# Fitting a helical minibinder to a Moraxella bovis DUF551 protein

A helical surface that mixes hydrocarbon side chains with charged and polar ones poses a chemical problem: a binder has to cover the greasy parts without stranding polar groups away from water. The site considered here, on the DUF551 domain-containing protein of Moraxella bovis, is such a surface.

Target sequence: MTALPLFFGEVNMNSLDIIKQHIIKTLTFYNLSRKNKSLRAELGKIHSLADKLSENNSWISVDDELPPDFESVLTLSIMNTYQILSLQKNGEYFDFARKETVRVDYITHWQPLPQPPKE

The starting design is a 64-residue minibinder with two helices, and it cannot be placed on the target with confidence.

Starting sequence: SKSPKESLEELKELRETLKRMLKEIKREWKKNGMSGQDRMFVYILEMIVKLIKRYREEEARKAQ

Modelled complex:
């Protein structure tokens, strides 16, 4: 019995994403008075900073947290090279595109894959 | 342009500004009455303040 799809959805949403969603909901659905013009501007500034911080706080050290099992993530190696790898049950990384195993001690950092371009 | 550290400090300042605005909004609405939508609006703004604080605390733990 597993709630894997719901759990991954919850794990993939960080505080910055939640902050941005709440700001958008507020700006979209609430009729703000003239006094709240400053509040609207403030929320916009917070949204912009949350967006920028999301881009700048991407790398997660494997010593702090391992990537989710079986999920493809962007990795950074000890040689400062990038690969898309998936952590396997046996604790090793696998590159599905190259069909190669990568040693656990070769990877230092990871991050979730970026969203595809919208434009 | 701004470094991540500078952006995080600016976020702290914006959070404090938002907290002050929220106190003023609550005081004014208390005097004039609050609708159900006003209460939900206040709740959401309070959640944004708390989430910003939580995010900054999480970032501080990572730096230790």
């Amino acid at each position: 019995m597993t709630a894997l799809p719901l759990f991954f959805g919850e794990v993939n949403m960080n505080s910055l994403d939640i902050i941005k969603q709440h700001i958008i909901k507020t700006l979209t659905f609430y009729n703000l008075s003239r006094k709240n013009k400053s509040l609207r501007a403030e929320l916009g500034k917070i949204h912009s900073l949350a967006d920028k911080l999301s881009e700048n706080n991407s790398w997660i050290s494997v010593d702090d947290e391992l990537p989710p099992d079986f999920e493809s993530v962007l990795t950074l190696s000890i040689m400062n090279t990038y690969q898309i790898l998936s952590l396997q049950k046996n604790g090793e990384y696998f590159d599905f595109a190259r069909k190669e195993t990568v040693r656990v001690d070769y990877i230092t950092h990871w991050q979730p894959l970026p969203q595809p371009p919208k434009e | 342009s701004k470094s991540p550290k500078e952006s995080l400090e600016e976020l702290k300042e914006l959070r404090e500004t938002l907290k002050r605005m929220l106190k003023e909004i609550k005081r004014e609405w208390k005097k004039n009455g609050m609708s159900g939508q006003d209460r939900m609006f206040v709740y959401i703004l309070e959640m944004i303040v708390k989430l910003i604080k939580r995010y900054r605390e999480e970032e501080a733990r990572k730096a230790q």

All structures and binding outcomes described here come from computation, and none has been measured. Each mutant is made from, and compared with, the best design so far, called the incumbent. Edits always refer to binder residues.

Mutant 1. L14S is predicted to boost binding and becomes the incumbent. On helix 1, the serine hydrogen-bonds to target E42 and rests against I46. A hydroxyl plausibly suits the neighbouring carboxylate better than leucine does, although there is no reliable earlier pose for comparison.

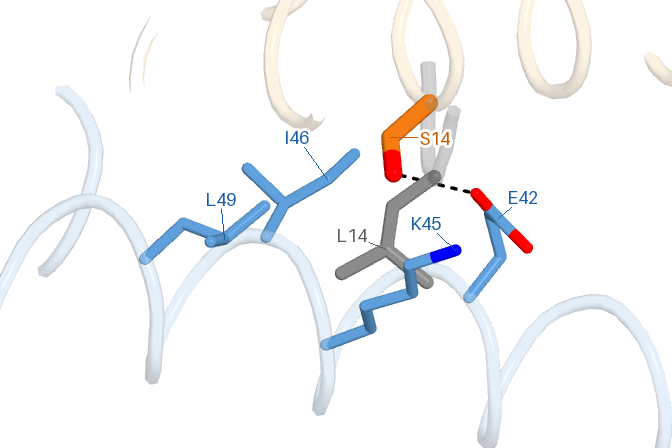
L14S beside target E42, K45, I46 and L49, with the old side chain gray, the new one orange and target residues blue. Each close-up shows one of several predicted models, with close polar atoms joined by dashes; only those that persist from model to model count as bonds in the text.

Mutant 2. I44H is predicted to be strongly advantageous and is carried forward. On helix 2, isoleucine simply leans on target H22, whereas histidine hydrogen-bonds to it and lies against target K25 and Y30. Binder M47 also gains contact with that target histidine. The likely advantage is that an imidazole ring offers both a flat packing face and a directional polar bond.

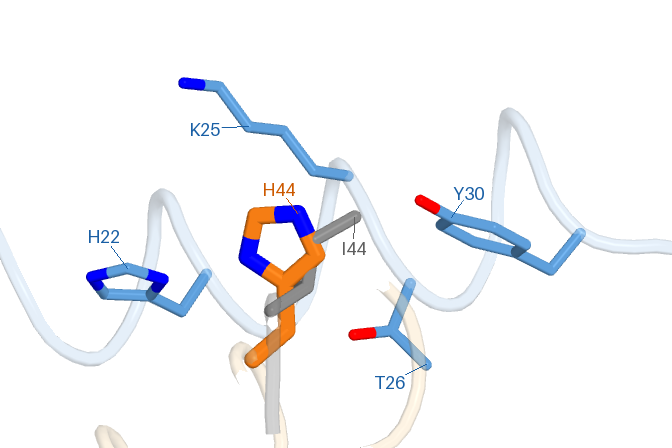
I44H among target H22, K25, T26 and Y30.

Mutant 3. E10F+L51I is predicted to be tolerated without benefit, so the incumbent stays. Position 10 on helix 1 meets target L49 with either side chain, while position 51 on helix 2 keeps target I18 and I19 and adds S15. Contacts also appear elsewhere, including a salt bridge from binder D38 to target R34, yet bring no net gain.

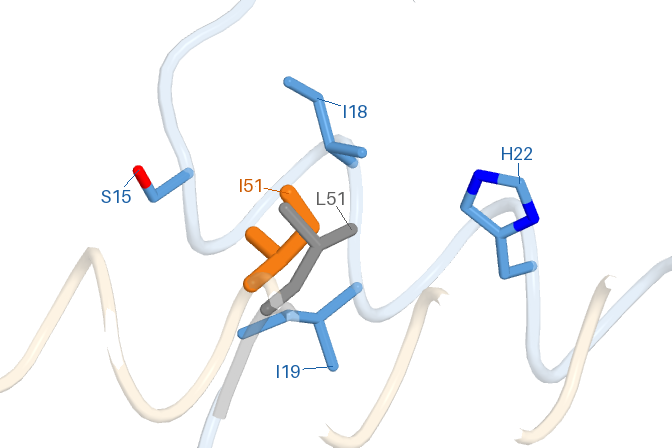
L51I with target S15, I18, I19 and H22.

Mutant 4. M21L leaves predicted binding about the same and is not kept. Leucine preserves this helix 1 position's contacts with target S38 and L39 but no longer reaches E42, while binder Q37 gains a hydrogen bond to the backbone of target F29. Either hydrophobic side chain seems adequate.

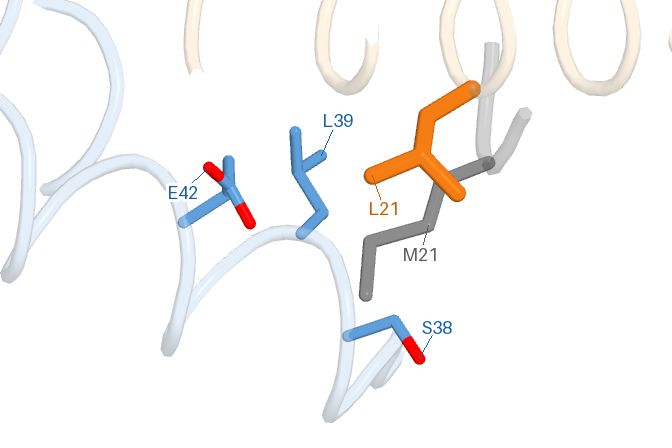
M21L next to target S38, L39 and E42.

Mutant 5. S14H+H44Y is predicted to diminish binding and is set aside. Binder H14 retains the hydrogen bond to target E42 and the contact with I46, and adds K45. Tyrosine at 44 gives up target H22, K25 and Y30 for T26. The lost hydrogen bond to H22 is a reasonable suspect, but the pairing prevents blaming either edit alone.

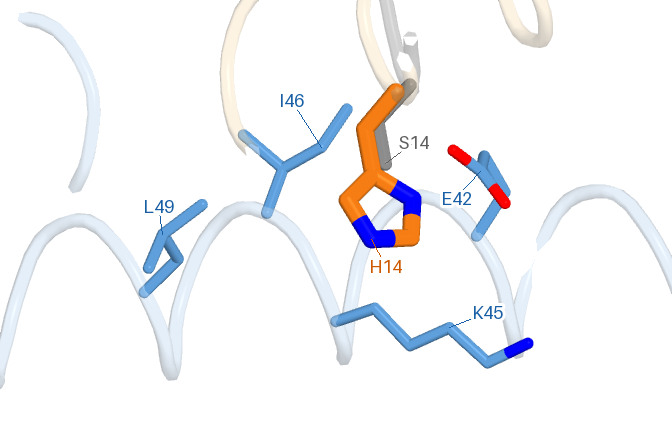
S14H with target E42, K45, I46 and L49.

Mutant 6. L18A+I52M is predicted to be damaging, and the incumbent stands. On helix 1, L18 sits against target L43, whereas alanine only grazes target I46. Methionine at 52, on helix 2, keeps isoleucine's contact with I46. Binder L45 also loses target L43, so uncovering that leucine may outweigh new contacts with target F29, though neither edit is isolated.

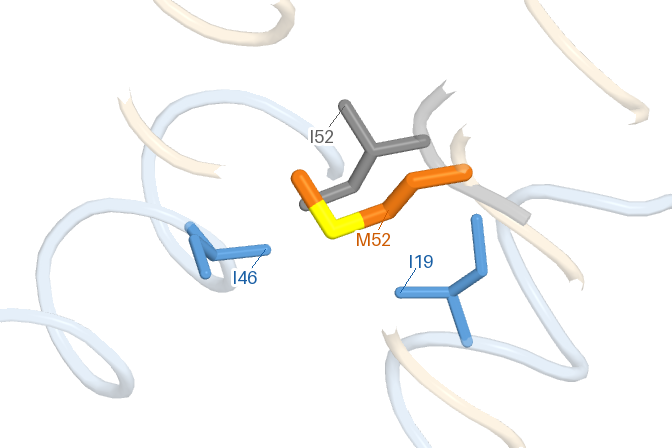
I52M near target I19 and I46.

Mutant 7. S14R is predicted to be tolerated, and serine stays. Arginine replaces the hydrogen bond to target E42 with a salt bridge and still contacts I46, but brings its positive charge close to target K45. Attraction and repulsion may roughly cancel.

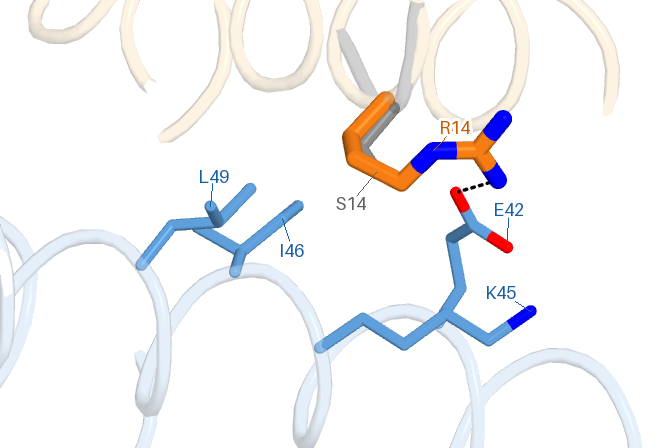
S14R alongside target E42, K45, I46 and L49.

Mutant 8. L11A+R54V is predicted to diminish binding sharply and is dropped. On helix 1, alanine keeps only a trace of leucine's contact with target L49. On helix 2, valine loses arginine's faint contact with target S15, and binder Y55 also leaves S15. Lost hydrophobic packing could explain the fall, but valine's poor helix propensity may contribute.

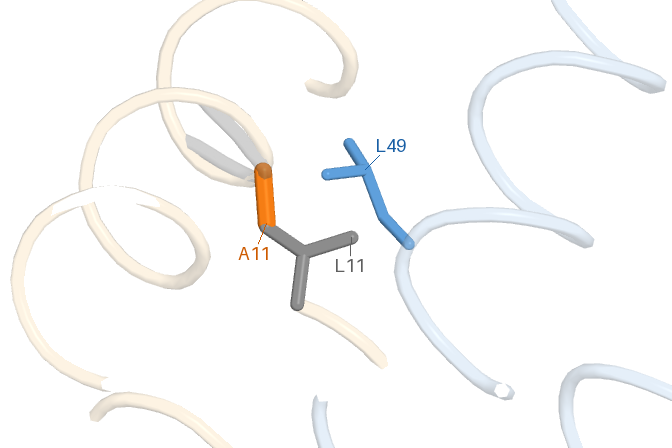
L11A and target L49, with the old binder superimposed on the new pose.

Mutant 9. L11F is predicted to be damaging, so leucine remains. Leucine contacts target L49, while phenylalanine also reaches target L16, I19, I46, A50 and L53, and binder Y55 gains a hydrogen bond to target N57. These added contacts do not explain the loss, though the ring might crowd the helices.

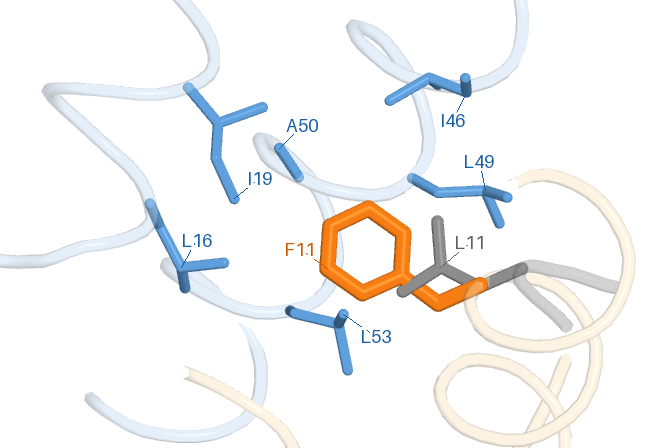
L11F among target L16, I19, I46, L49, A50 and L53.

Mutant 10. K2L is predicted to be neutral and is not adopted. This loop position skims target L49 as lysine, and L49 and N56 as leucine, probably too lightly for its chemistry to matter. The bond from binder Y55 to target N57 reappears without evident benefit.

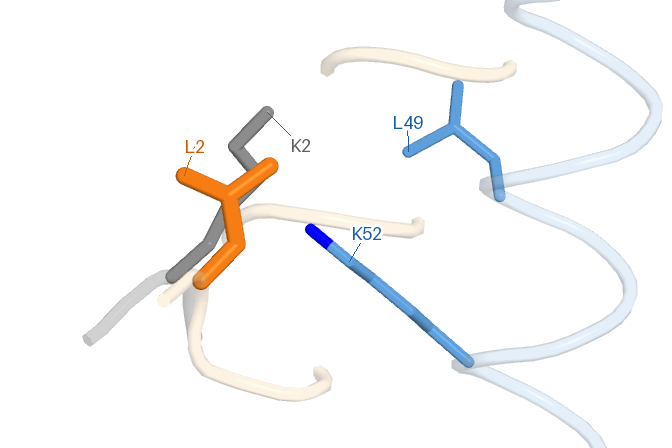
K2L with target L49 and K52.

Mutant 11. H44W is predicted to diminish binding, and histidine is retained. Tryptophan lies against target K25 and T26 but loses Y30 and the hydrogen bond to H22. Binder L51 takes over from M47 in touching target H22. A larger ring apparently cannot replace histidine's particular polar geometry.

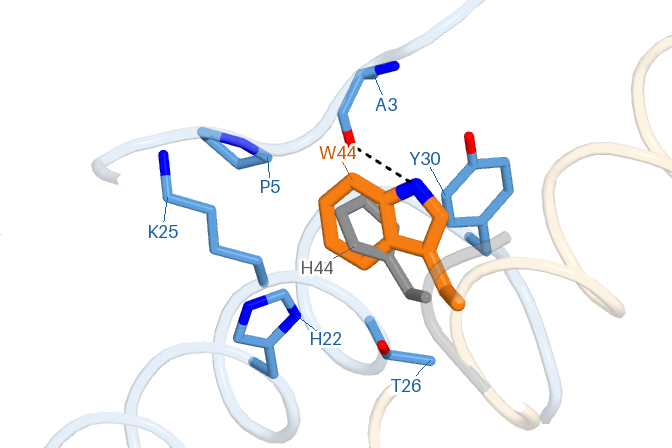
H44W with target residues including H22, K25, T26 and Y30.

Mutant 12. T17H+I52V is predicted to be tolerated but does not displace the incumbent. On helix 1, histidine adds a hydrogen bond to target E42, which threonine already contacts. Position 52 switches from target I46 to I19, and binder Y55 loses target S15. These changes may offset one another or each matter little.

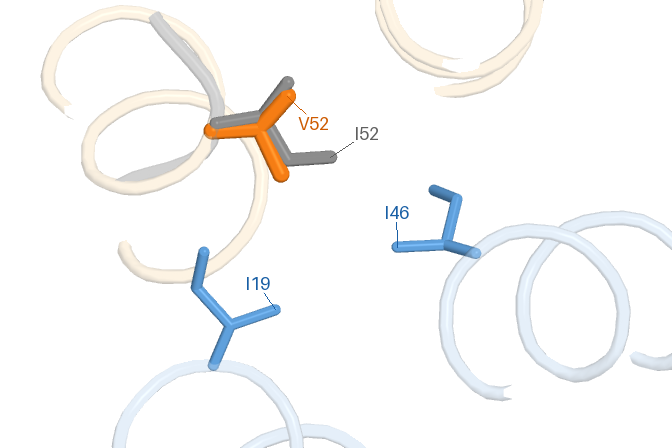
I52V near target I19 and I46, with the old binder overlaid on the new pose.

Mutant 13. P4K makes no appreciable difference to predicted binding and is left behind. At the start of helix 1, proline brushes target L53 and N56, and lysine brushes only L53, which suggests a peripheral position.

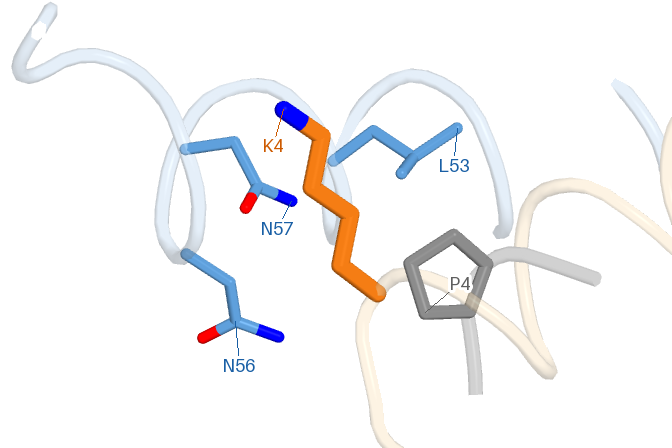
P4K near target L53, N56 and N57.

Mutant 14. Y55R is predicted to be damaging and is not kept. The helix 2 tyrosine covers target S15, L16 and L53, whereas arginine hydrogen-bonds to S15 and keeps L16 but loses L53. An aromatic ring probably suits this leucine-rich patch better than a flexible, charged chain.

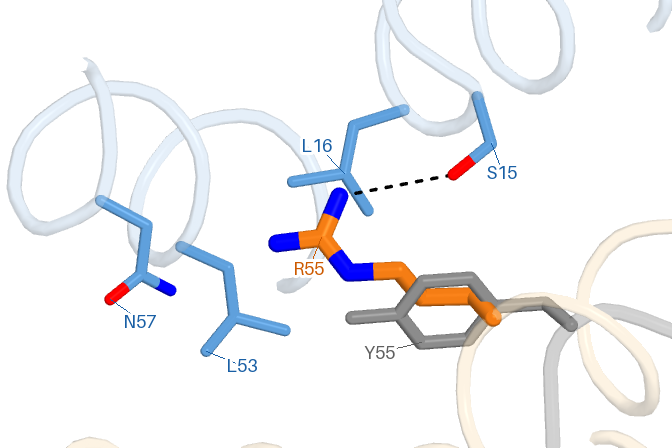
Y55R with target S15, L16, L53 and N57.

Mutant 15. E58D is predicted to be tolerated, leaving the incumbent in place. Shortening this acid late in helix 2 removes a marginal contact with target S15, and binder Y55 loses S15 too. Contact with that serine therefore seems dispensable.

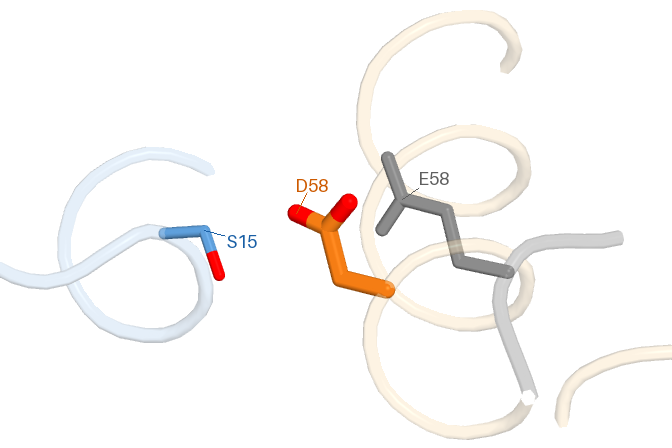
E58D and target S15.

Mutant 16. H44T is predicted to diminish binding and is discarded. Threonine makes only glancing contact with target H22 and T26, without histidine's hydrogen bond or its packing against target K25 and Y30. Polarity alone appears insufficient without the reach and shape to use it.

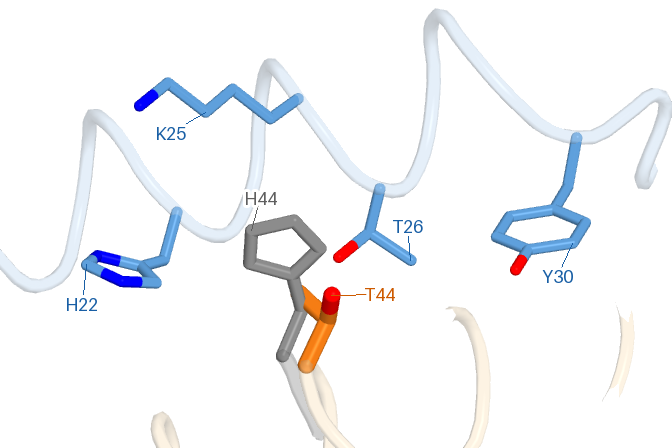
H44T among target H22, K25, T26 and Y30.

Mutant 17. S7L+W29L is predicted to be advantageous, and both edits enter the incumbent. Early in helix 1, L7 keeps serine's contact with target L53 and adds K52. At the far end, L29 meets target L32, where tryptophan has no lasting contact. Binder L18 and M40 also gain target I46 and Y30, respectively. Extended hydrophobic packing is a plausible cause, but neither edit can be credited separately.

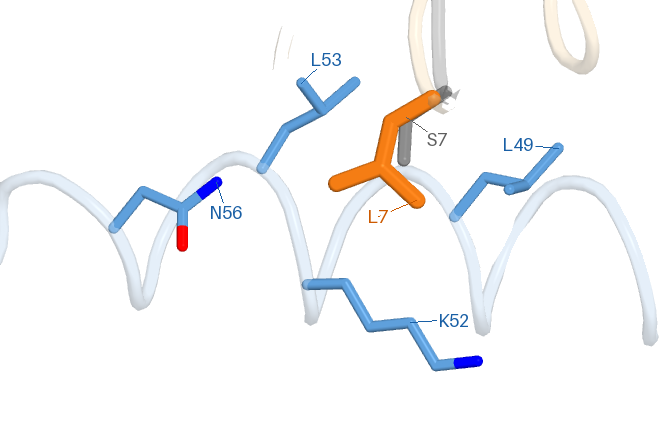
S7L beside target L49, K52, L53 and N56.

The best design overall is L14S+I44H+S7L+W29L, which has a confidently modelled interface and is predicted to bind far better than the start.

Final sequence: SKSPKELLEELKESRETLKRMLKEIKRELKKNGMSGQDRMFVYHLEMIVKLIKRYREEEARKAQ

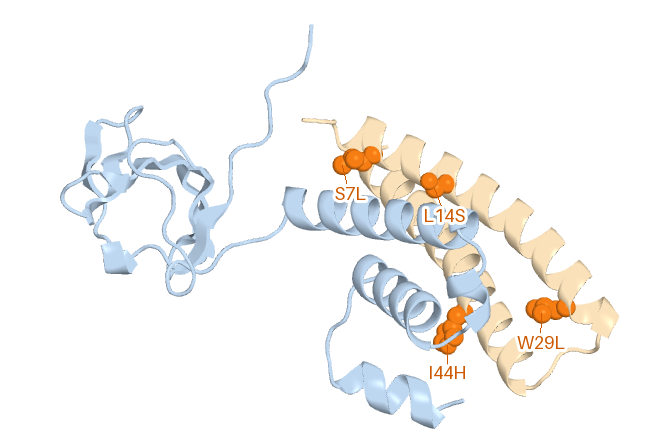
The final complex, with the target pale blue, the binder pale orange and side chains that differ from the start as orange spheres.

For this target, the predictions favor a mostly hydrophobic face with well-placed polar partners. On helix 1, binder L7, L8 and L11 cover the patch around target L49 and L53, while binder L18, M21 and L29 continue along target I46, L43, L39 and L32. On helix 2, binder F41, L45, I48, L51 and I52 cover target Y30, L39, L43, I23, I18, I19 and I46, although F41, L45 and I48 are never varied. Leucine is favored over phenylalanine at binder position 11, and tyrosine over arginine at 55.

The clearest predicted polar preference is histidine at binder position 44, hydrogen-bonded to target H22. Position 14 favors a partner for target E42, with serine and arginine about equal. The predictions argue against replacing H44 with either a bulkier or a smaller residue and, less certainly because those edits come in pairs, against trimming binder L11 or L18 to alanine. The edits at peripheral binder positions 2, 4 and 58 change little, and extra contacts alone are no assurance of better predicted binding.